# Antibody Fv variants against an ArsR/SmtB family metalloregulator

An arginine in a loop just ahead of a helix marks this site on the target, an ArsR/SmtB family metalloregulatory transcription factor from Pseudomonadota. All structures and effects described here are computed predictions, and none has been confirmed by experiment.

Target sequence: MAENAAQAAAFLKALSHQGRLMILCHLSNGERSVGELEGLLDMRQAAVSQMLARLREEGFVTNRRDGKVIYYRLKDENVSQVIGLLYKLFCEGQPAG

Starting Fv: VH: QVQLVQSGAEVKKPGSSVKVSCKASGYNATISEMEWVRQAPGQGLEWMGIIYPKYGEIDYNQRFKGRVTITADESTSTAYMELSSLRSEDTAVYYCARPANREIRVLVLWGQGTLVTVSS VL: DIVMTQTPLSLSVTPGQPASISCRSSQSLLNDYGINHLHWYLQKPGQSPQLLIYEASNRLSGVPDRFSGSGSGTDFTLKISRVEAEDVGVYYCMQDLEYPLTFGQGTKLEIK

Modelled complex:
């Protein structure tokens, strides 16, 4: 009981960063390369790459190589379900802006 | 055209702090990112860090870890760099810099520089 | 940290003659899209740095066409086909592939 609540709290705490959450929201629609995320966030490659490295270390994303390009996706179904809900509540239908 | 205007030169004692401001002015002076670079007299350029206010993303050069704080006030289009526990080797010109537009995301716009002199 | 090494560190050129500056990085600056994250700056005496060439070979609007950049991966070159008096200053290469951003040591260009 208490161990499950601690795991859930740690998971939620690790998600508390606006830029990294926005990456996860974009990944909820499918995998993305670093270059695609640069365009979606209007950020340079170094910044996006560092956020992705932190997300991978924290267990939220995984990657695969396709030739020279590295694609990122949400790590597993549990992550996908949580991020999918957050996307629906906060990102879906948001005005461009 | 957007211009970056920095605060004036400062003389500081060792162990104190300095806070340099960088105000963006002109058309669409919104701060989407701001980076800080310094240059000791007669030396090269050294990157200090970056802020993306929209995303709450801040990254520092590890060489300044614990001594540098970068902030931004979007309402005044002003970014700040504060360096604490000053030493004589922190004597340098401090620059703010950013990209001019979305198409060329390289440091194009530079402030005029702020000389900070640390002396006893 | 990616180390950027410029050669030469000082260059004295007769007006009208060509100049060439080399920049080497400790690791490849070519990203997944075939873009080199290598840029060239000029700092004229008493001034802030100004961008000349971005992404190895693209000349910024307003930069004279006597400036050109080439190279890929770890080896890059800035060339000035005919040096003019206004070209004096210190030239820096810089990488923005990963943090921290790092600069070369600088190459001081003088007119002899």
């Amino acid at each position: 009981m208490a161990e499950n609540a601690a795991q859930a709290a740690a998971f939620l705490k690790a998600l508390s960063h606006q830029g990294r959450l926005m990456i996860l929201c974009h990944l909820s629609n499918g995998e993305r390369s670093v270059g695609e995320l640069e365009g979606l966030l209007d950020m340079r490659q170094a910044a996006v790459s560092q956020m992705l490295a932190r997300l991978r270390e924290e267990g939220f994303v995984t990657n695969r190589r396709d030739g020279k390009v590295i694609y990122y996706r949400l790590k597993d179904e549990n992550v996908s379900q949580v991020i999918g809900l957050l996307y629906k509540l906060f990102c879906e239908g948001q005005p461009a802006g | 055209q957007v211009q970056l205007v920095q605060s004036g030169a400062e003389v500081k004692k060792p162990g104190s702090s300095v806070k340099v401001s960088c105000k963006a002015s002109g058309y669409n002076a919104t701060i989407s990112e701001m980076e800080w670079v310094r240059q000791a007299p007669g030396q090269g350029l050294e990157w200090m860090g970056i802020i993306y206010p929209k995303y709450g993303e801040i990254d520092y050069n590890q060489r300044f870890k614990g001594r540098v704080t970068i902030t931004a006030d979007e309402s005044t289009s002003t970014a700040y760099m504060e360096l604490s526990s000053l030493r004589s080797e922190d004597t340098a010109v401090y620059y703010c810099a950013r990209p001019a537009n979305r198409e060329i995301r390289v440091l194009v716009l530079w402030g005029q520089g702020t000389l900070v002199t640390v002396s006893s | 940290d990616i180390v950027m090494t410029q050669t030469p560190l000082s260059l004295s050129v007769t007006p009208g003659q060509p100049a060439s500056i080399s920049c080497r990085s400790s690791q490849s600056l070519l990203n997944d899209y075939g873009i080199n994250h290598l840029h060239w700056y000029l700092q004229k005496p008493g001034q802030s740095p100004q961008l000349l060439i971005y992404e190895a070979s693209n000349r910024l609007s307003g930069v004279p066409d006597r400036f050109s950049g080439s190279g890929s991966g770890t080896d890059f070159t800035l060339k000035i086909s005919r040096v003019e008096a206004e070209d004096v200053g210190v030239y820096y290469c810089m990488q923005d592939l990963e943090y921290p951003l790092t600069f070369g040591q600088g190459t001081k260009l003088e007119i002899k």

Numbering is sequential along each chain and follows no antibody scheme. In the starting design, which is the first incumbent, that arginine, target Arg44, forms salt bridges with VH Glu33, VH Glu35 and VL Asp96. Each mutant is made from the incumbent and replaces it only if it ranks higher.

## 1. VL Asp32→Ile

All told, the VL Asp32→Ile mutant is predicted to bind the target more weakly. The CDR-L1 aspartate lies against target Lys68 and Val69, whereas the mutant cannot be placed reliably. A carboxylate plausibly suits this basic neighborhood better than a branched hydrocarbon does.

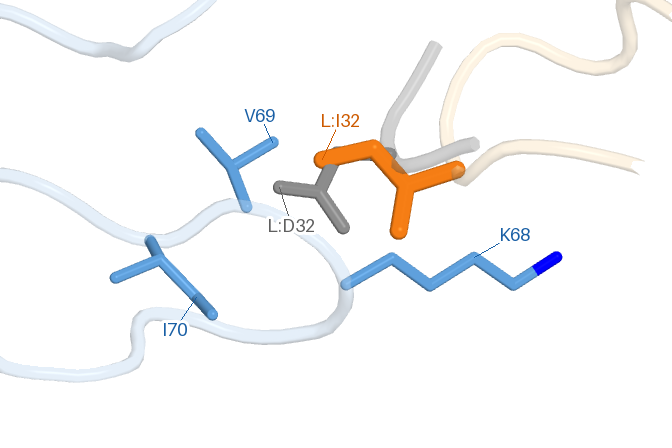
VL Asp32→Ile beside target Lys68, Val69 and Ile70, with the old side chain in gray, the new one in orange and target residues in blue. In every panel, a dashed line is a polar contact in that particular model; the description keeps to bonds found in a majority of the models.

## 2. VL Tyr99→Met

For this binder, VL Tyr99→Met is modelled as binding-neutral. The methionine in CDR-L3 covers target Ala46 and Ala47, as the tyrosine does, and also reaches Gln50. Either side chain appears to offer these alanines enough nonpolar surface, and the tyrosine stays.

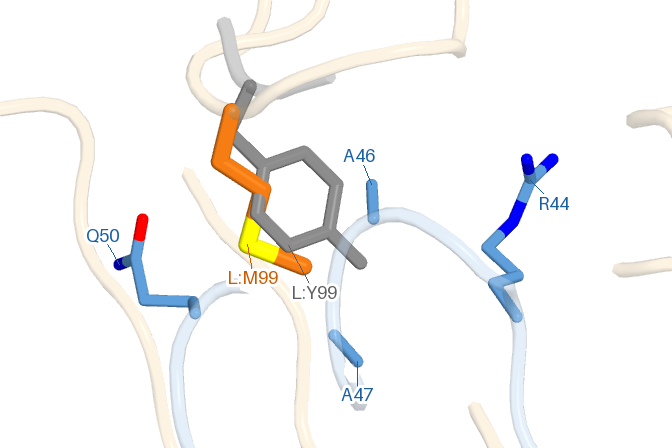
VL Tyr99→Met with target Arg44, Ala46, Ala47 and Gln50.

## 3. VL Asp96→Val

VL Asp96→Val is computed to be neutral for binding. The salt bridge from this CDR-L3 position to target Arg44 disappears, and the valine only grazes Arg44 and Ala46. The nearby VH glutamates may be sufficient to balance the arginine's charge.

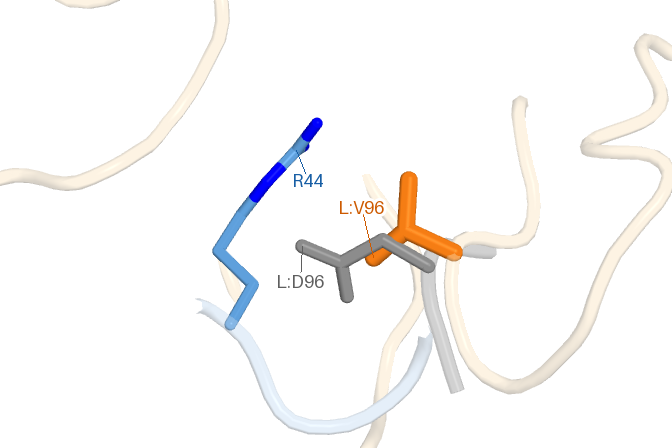
VL Asp96→Val beside target Arg44.

## 4. VH Tyr55→Lys + VL Glu98→Asp

Following VH Tyr55→Lys + VL Glu98→Asp, the complex is predicted to be less stable. VH Tyr55 in CDR-H2 rests against target Gly19, Met22, Leu41 and Met43 and hydrogen-bonds to the backbones of Gly19 and Leu41. VL Glu98 in CDR-L3 merely brushes target Ala46.

The mutant has no dependable placement. A charged lysine may be poorly suited to the largely nonpolar patch, but this pair alone cannot separate the two substitutions.

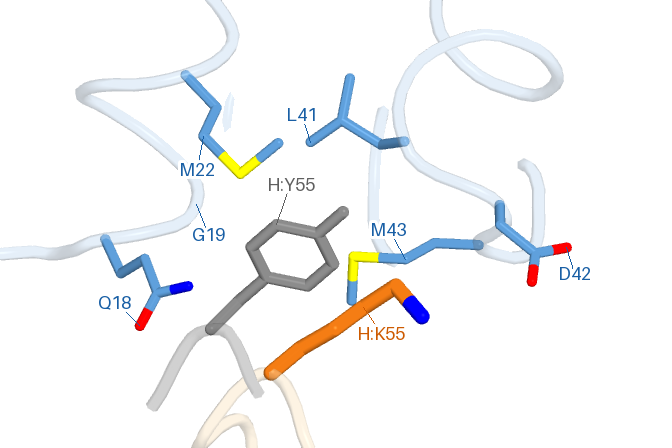
VH Tyr55→Lys among target Gly19, Met22, Leu41 and Met43.

## 5. VH Arg102→His

The predicted annotation for VH Arg102→His is affinity-neutral. The CDR-H3 arginine lies against target Asp42 and forms a salt bridge with it, while the histidine hardly reaches it. VH Arg105 also pairs with that aspartate in the incumbent, which may explain the tolerance.

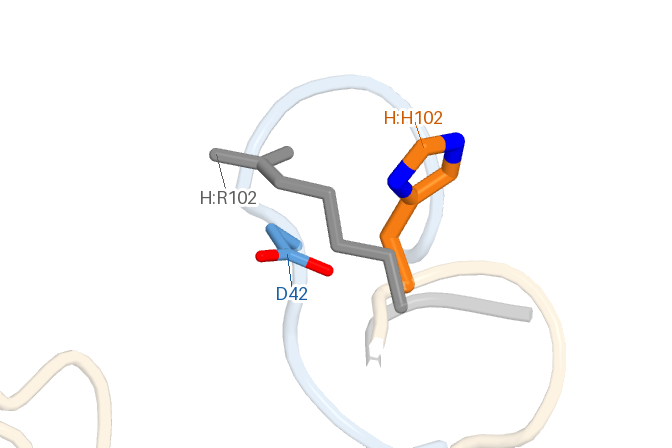
VH Arg102→His beside target Asp42.

## 6. VH Leu107→Met

Overall, the VH Leu107→Met mutant is expected to bind the target no differently. The CDR-H3 leucine makes only glancing contact with target Arg44, and the methionine has no persistent target contact, so little changes at the interface.

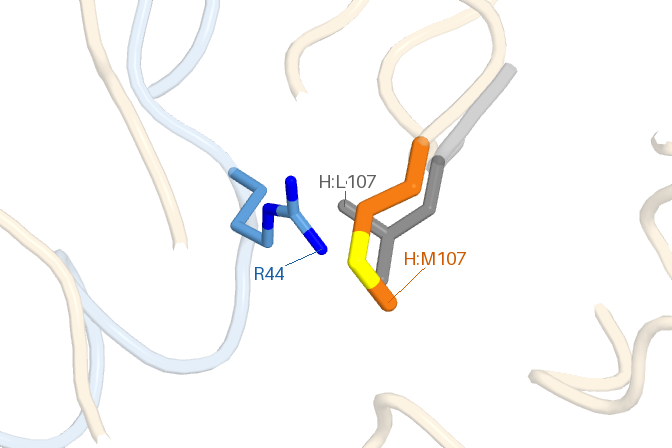
VH Leu107→Met near target Arg44.

## 7. VL Glu98→Asp

For this Fv, VL Glu98→Asp is predicted to be binding-neutral. Both acids sit at the margin of the interface, just touching target Ala46. This points to VH Tyr55→Lys as the likely source of the loss in mutant 4.

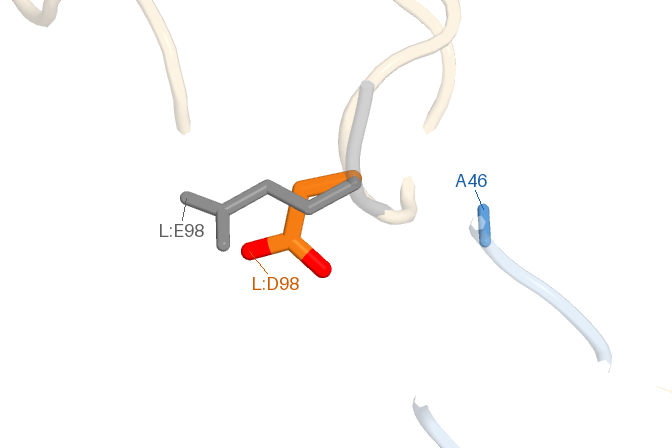
VL Glu98→Asp near target Ala46.

## 8. VH Tyr52→Thr + VH Glu57→Trp

VH Tyr52→Thr + VH Glu57→Trp is computed to be unfavorable for binding. In the incumbent's CDR-H2, VH Tyr52 covers target Met43 and Ala47 and hydrogen-bonds to the Arg44 backbone. VH Glu57 lies against target His17, Met43 and Met51, with a hydrogen bond to His17 and salt bridges to Arg20 and Arg54.

No reliable binding geometry emerges for the mutant. The missing tyrosine ring, the bulk of tryptophan or both could be responsible.

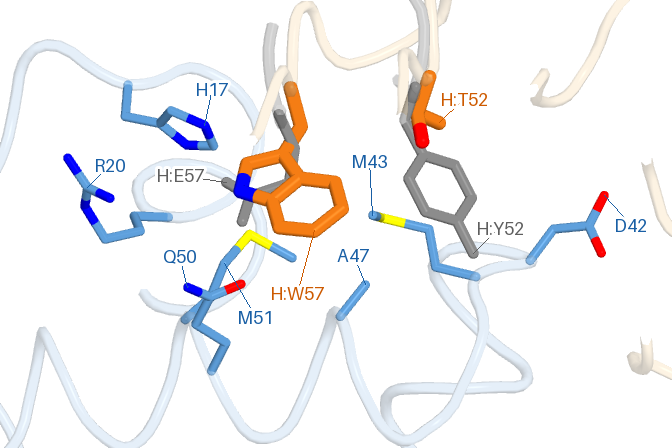
VH Tyr52→Thr + VH Glu57→Trp with target His17, Arg20, Met43, Ala47 and Met51.

## 9. VH Glu57→Phe

Following VH Glu57→Phe, the modelled complex is more stable, and this mutant becomes the incumbent. The glutamate's salt bridges and its hydrogen bond to target His17 give way to a ring seated against target Met43, Ala47, Gln50 and Met51. Elsewhere, the backbone of VH Arg105 gains a hydrogen bond to target Arg44, and VH Asp59 loses its salt bridge to target Arg54.

Covering this methionine-rich surface seems to be worth more than the lost ion pairs, perhaps because a carboxylate must shed water to sit there.

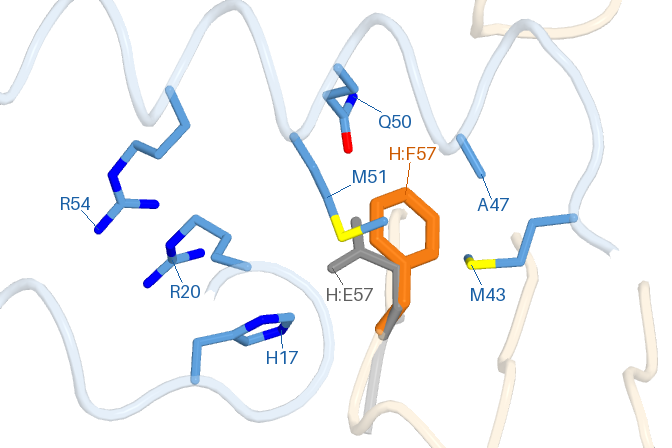
VH Glu57→Phe among target His17, Arg20, Met43, Ala47, Gln50, Met51 and Arg54.

## 10. VH Glu35→Arg

The computed annotation for VH Glu35→Arg is affinity-reducing. A positive charge now sits close to target Arg44 in place of a salt-bridge partner, and VH Glu33 also loses its bridge to that residue. Repulsion and disturbance of the neighboring ion pair probably explain why this reversal costs more than removing a charge in mutant 3.

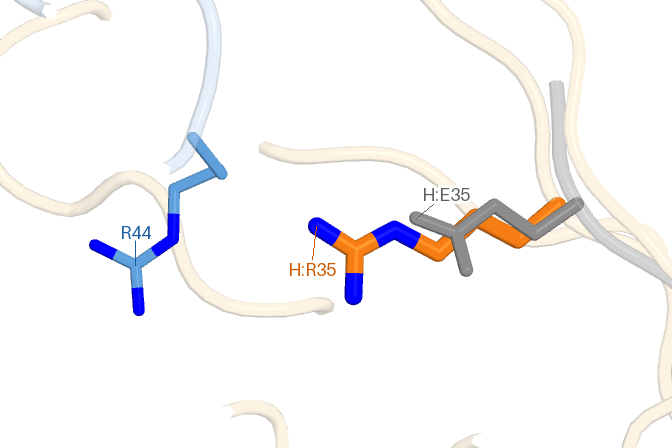
VH Glu35→Arg beside target Arg44.

## 11. VH Tyr52→Pro

All told, the VH Tyr52→Pro mutant is predicted to bind far more weakly. Its position on the target is uncertain. Proline cannot reproduce the tyrosine's broad contact with target Met43 and Ala47 or donate its hydrogen bond to the Arg44 backbone, and it may also distort CDR-H2. Losing this tyrosine could have contributed to the result for mutant 8 as well.

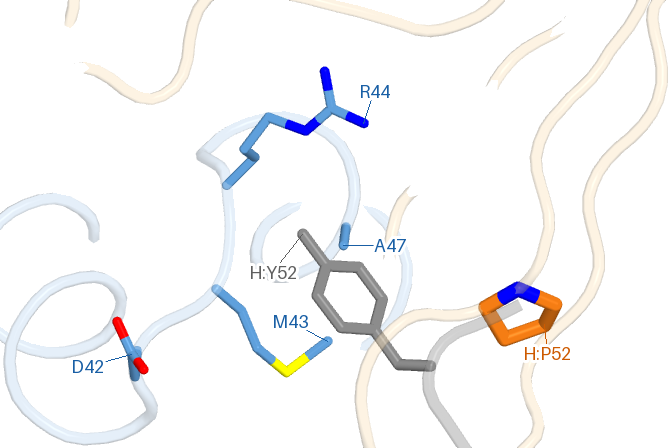
VH Tyr52→Pro with target Asp42, Met43, Arg44 and Ala47.

## 12. VH Phe57→Val

For this binder, VH Phe57→Val is expected to hinder binding. The valine keeps contact with target Met43 but falls short of Ala47, Gln50 and Met51. VH Tyr55 loses its packing and backbone hydrogen bond with target Gly19, and VH Gly56 loses its hydrogen bond to target His17. A new contact between VL Tyr33 and target Val34 does not compensate. The position appears to need reach as well as nonpolar character.

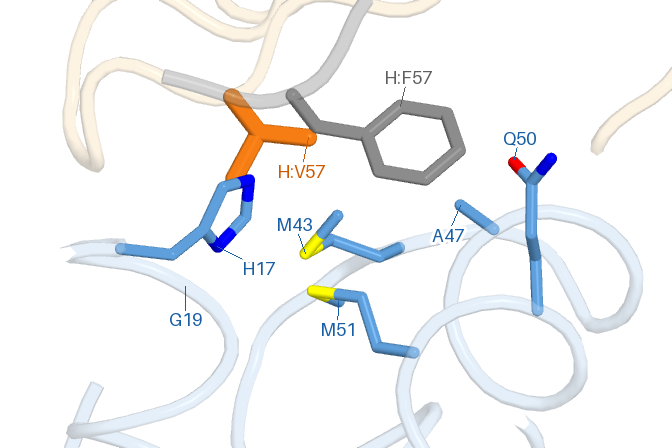
VH Phe57→Val among target His17, Gly19, Met43, Ala47, Gln50 and Met51.

## 13. VH Lys54→His

VH Lys54→His is modelled as neutral for binding. The CDR-H2 lysine hydrogen-bonds through its backbone to target Gln18, while the histidine only skims target Gln18 and Gly97. Neither side chain seems to contribute much.

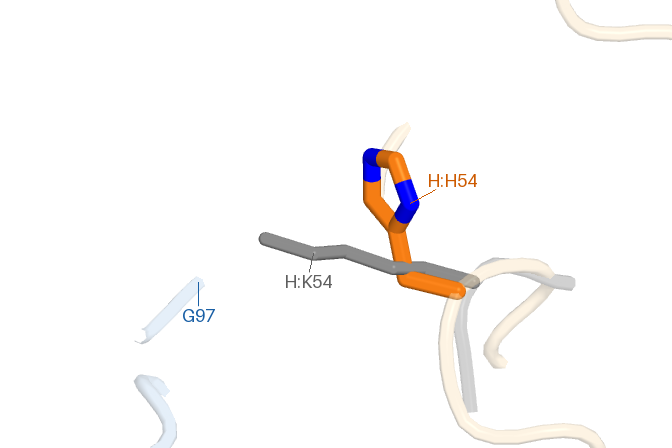
VH Lys54→His near target Gly97.

## 14. VH Tyr55→Gln

Following VH Tyr55→Gln, the complex is predicted to be more stable, and the substitution joins VH Phe57 in the incumbent. The glutamine preserves the hydrogen bonds to the target Gly19 and Leu41 backbones and still lies against Met22 and Met43, but no longer packs against Gly19 or Leu41.

The contacts alone do not explain the gain. A slimmer, uncharged side chain may fit more easily, which would also be consistent with the apparent cost of lysine here.

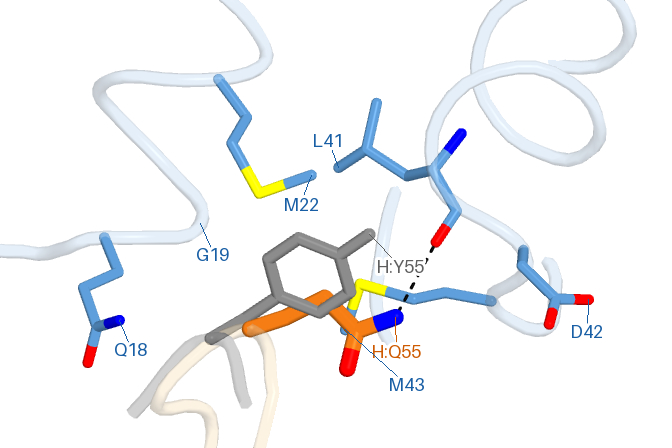
VH Tyr55→Gln among target Gly19, Met22, Leu41 and Met43.

## 15. VH Leu107→Met + VL Tyr99→Phe

The predicted annotation for VH Leu107→Met + VL Tyr99→Phe is affinity-enhancing, and both substitutions are carried forward. The phenylalanine keeps the tyrosine's contacts with target Ala46 and Ala47 and adds packing against Arg44. The methionine, like the leucine, only grazes that arginine.

Because VH Leu107→Met is neutral in mutant 6, VL Phe99 is the likelier contributor. It is never tested alone, however, and the background has changed, so a joint effect remains possible.

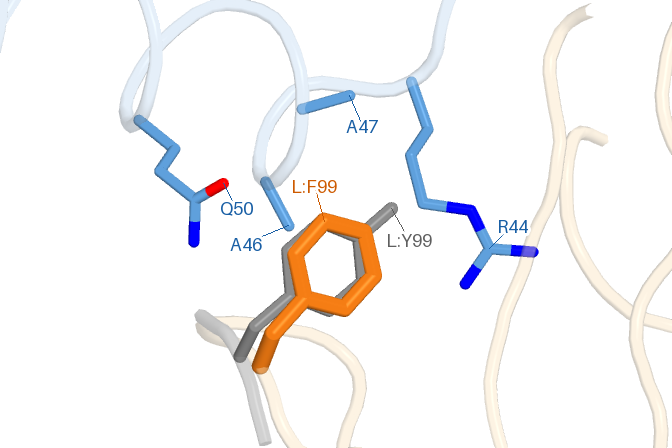
VL Tyr99→Phe with target Arg44, Ala46, Ala47 and Gln50.

## The final design and the target's preferences

The best design overall carries VH Tyr55→Gln + VH Glu57→Phe + VH Leu107→Met + VL Tyr99→Phe. It ranks far above the start, and its interface is predicted with confidence.

Final Fv: VH: QVQLVQSGAEVKKPGSSVKVSCKASGYNATISEMEWVRQAPGQGLEWMGIIYPKQGFIDYNQRFKGRVTITADESTSTAYMELSSLRSEDTAVYYCARPANREIRVMVLWGQGTLVTVSS VL: DIVMTQTPLSLSVTPGQPASISCRSSQSLLNDYGINHLHWYLQKPGQSPQLLIYEASNRLSGVPDRFSGSGSGTDFTLKISRVEAEDVGVYYCMQDLEFPLTFGQGTKLEIK

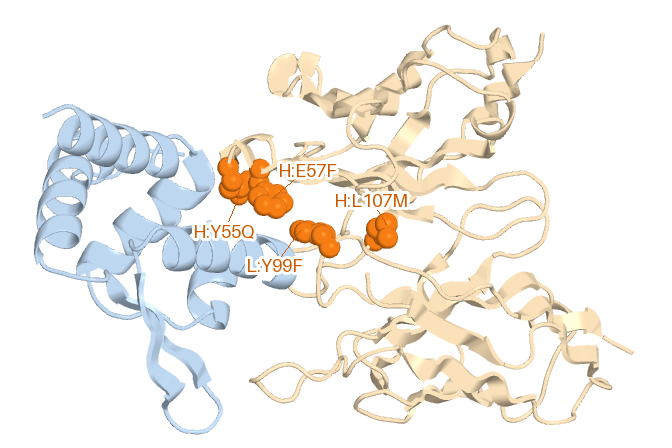
The whole final complex, with the target in pale blue, the binder in pale orange and the side chains that differ from the start as orange spheres.

The predictions favor a binder that meets target Arg44 with acidic side chains, at VH Glu33 and VH Glu35, and covers the adjoining nonpolar surface with aromatic rings. VH Tyr52 combines packing with a hydrogen bond to the target backbone, VH Phe57 spans target Met43 and Met51, and VL Phe99 lies over target Arg44, Ala46 and Ala47. Beside target Met22, uncharged glutamine is the preferred residue among those tried at VH position 55. VL Asp32, which pairs with target Arg65 in the final model, is best kept acidic.

The predictions disfavor a positive charge at VH position 35 and probably at VH position 55, proline at VH position 52, a small side chain such as valine at VH position 57, and isoleucine at VL position 32. The salt bridges from VL Asp96 and VH Arg102 each appear dispensable when removed singly, and over the target's methionine patch a well-fitted ring is favored even at the expense of ion pairs.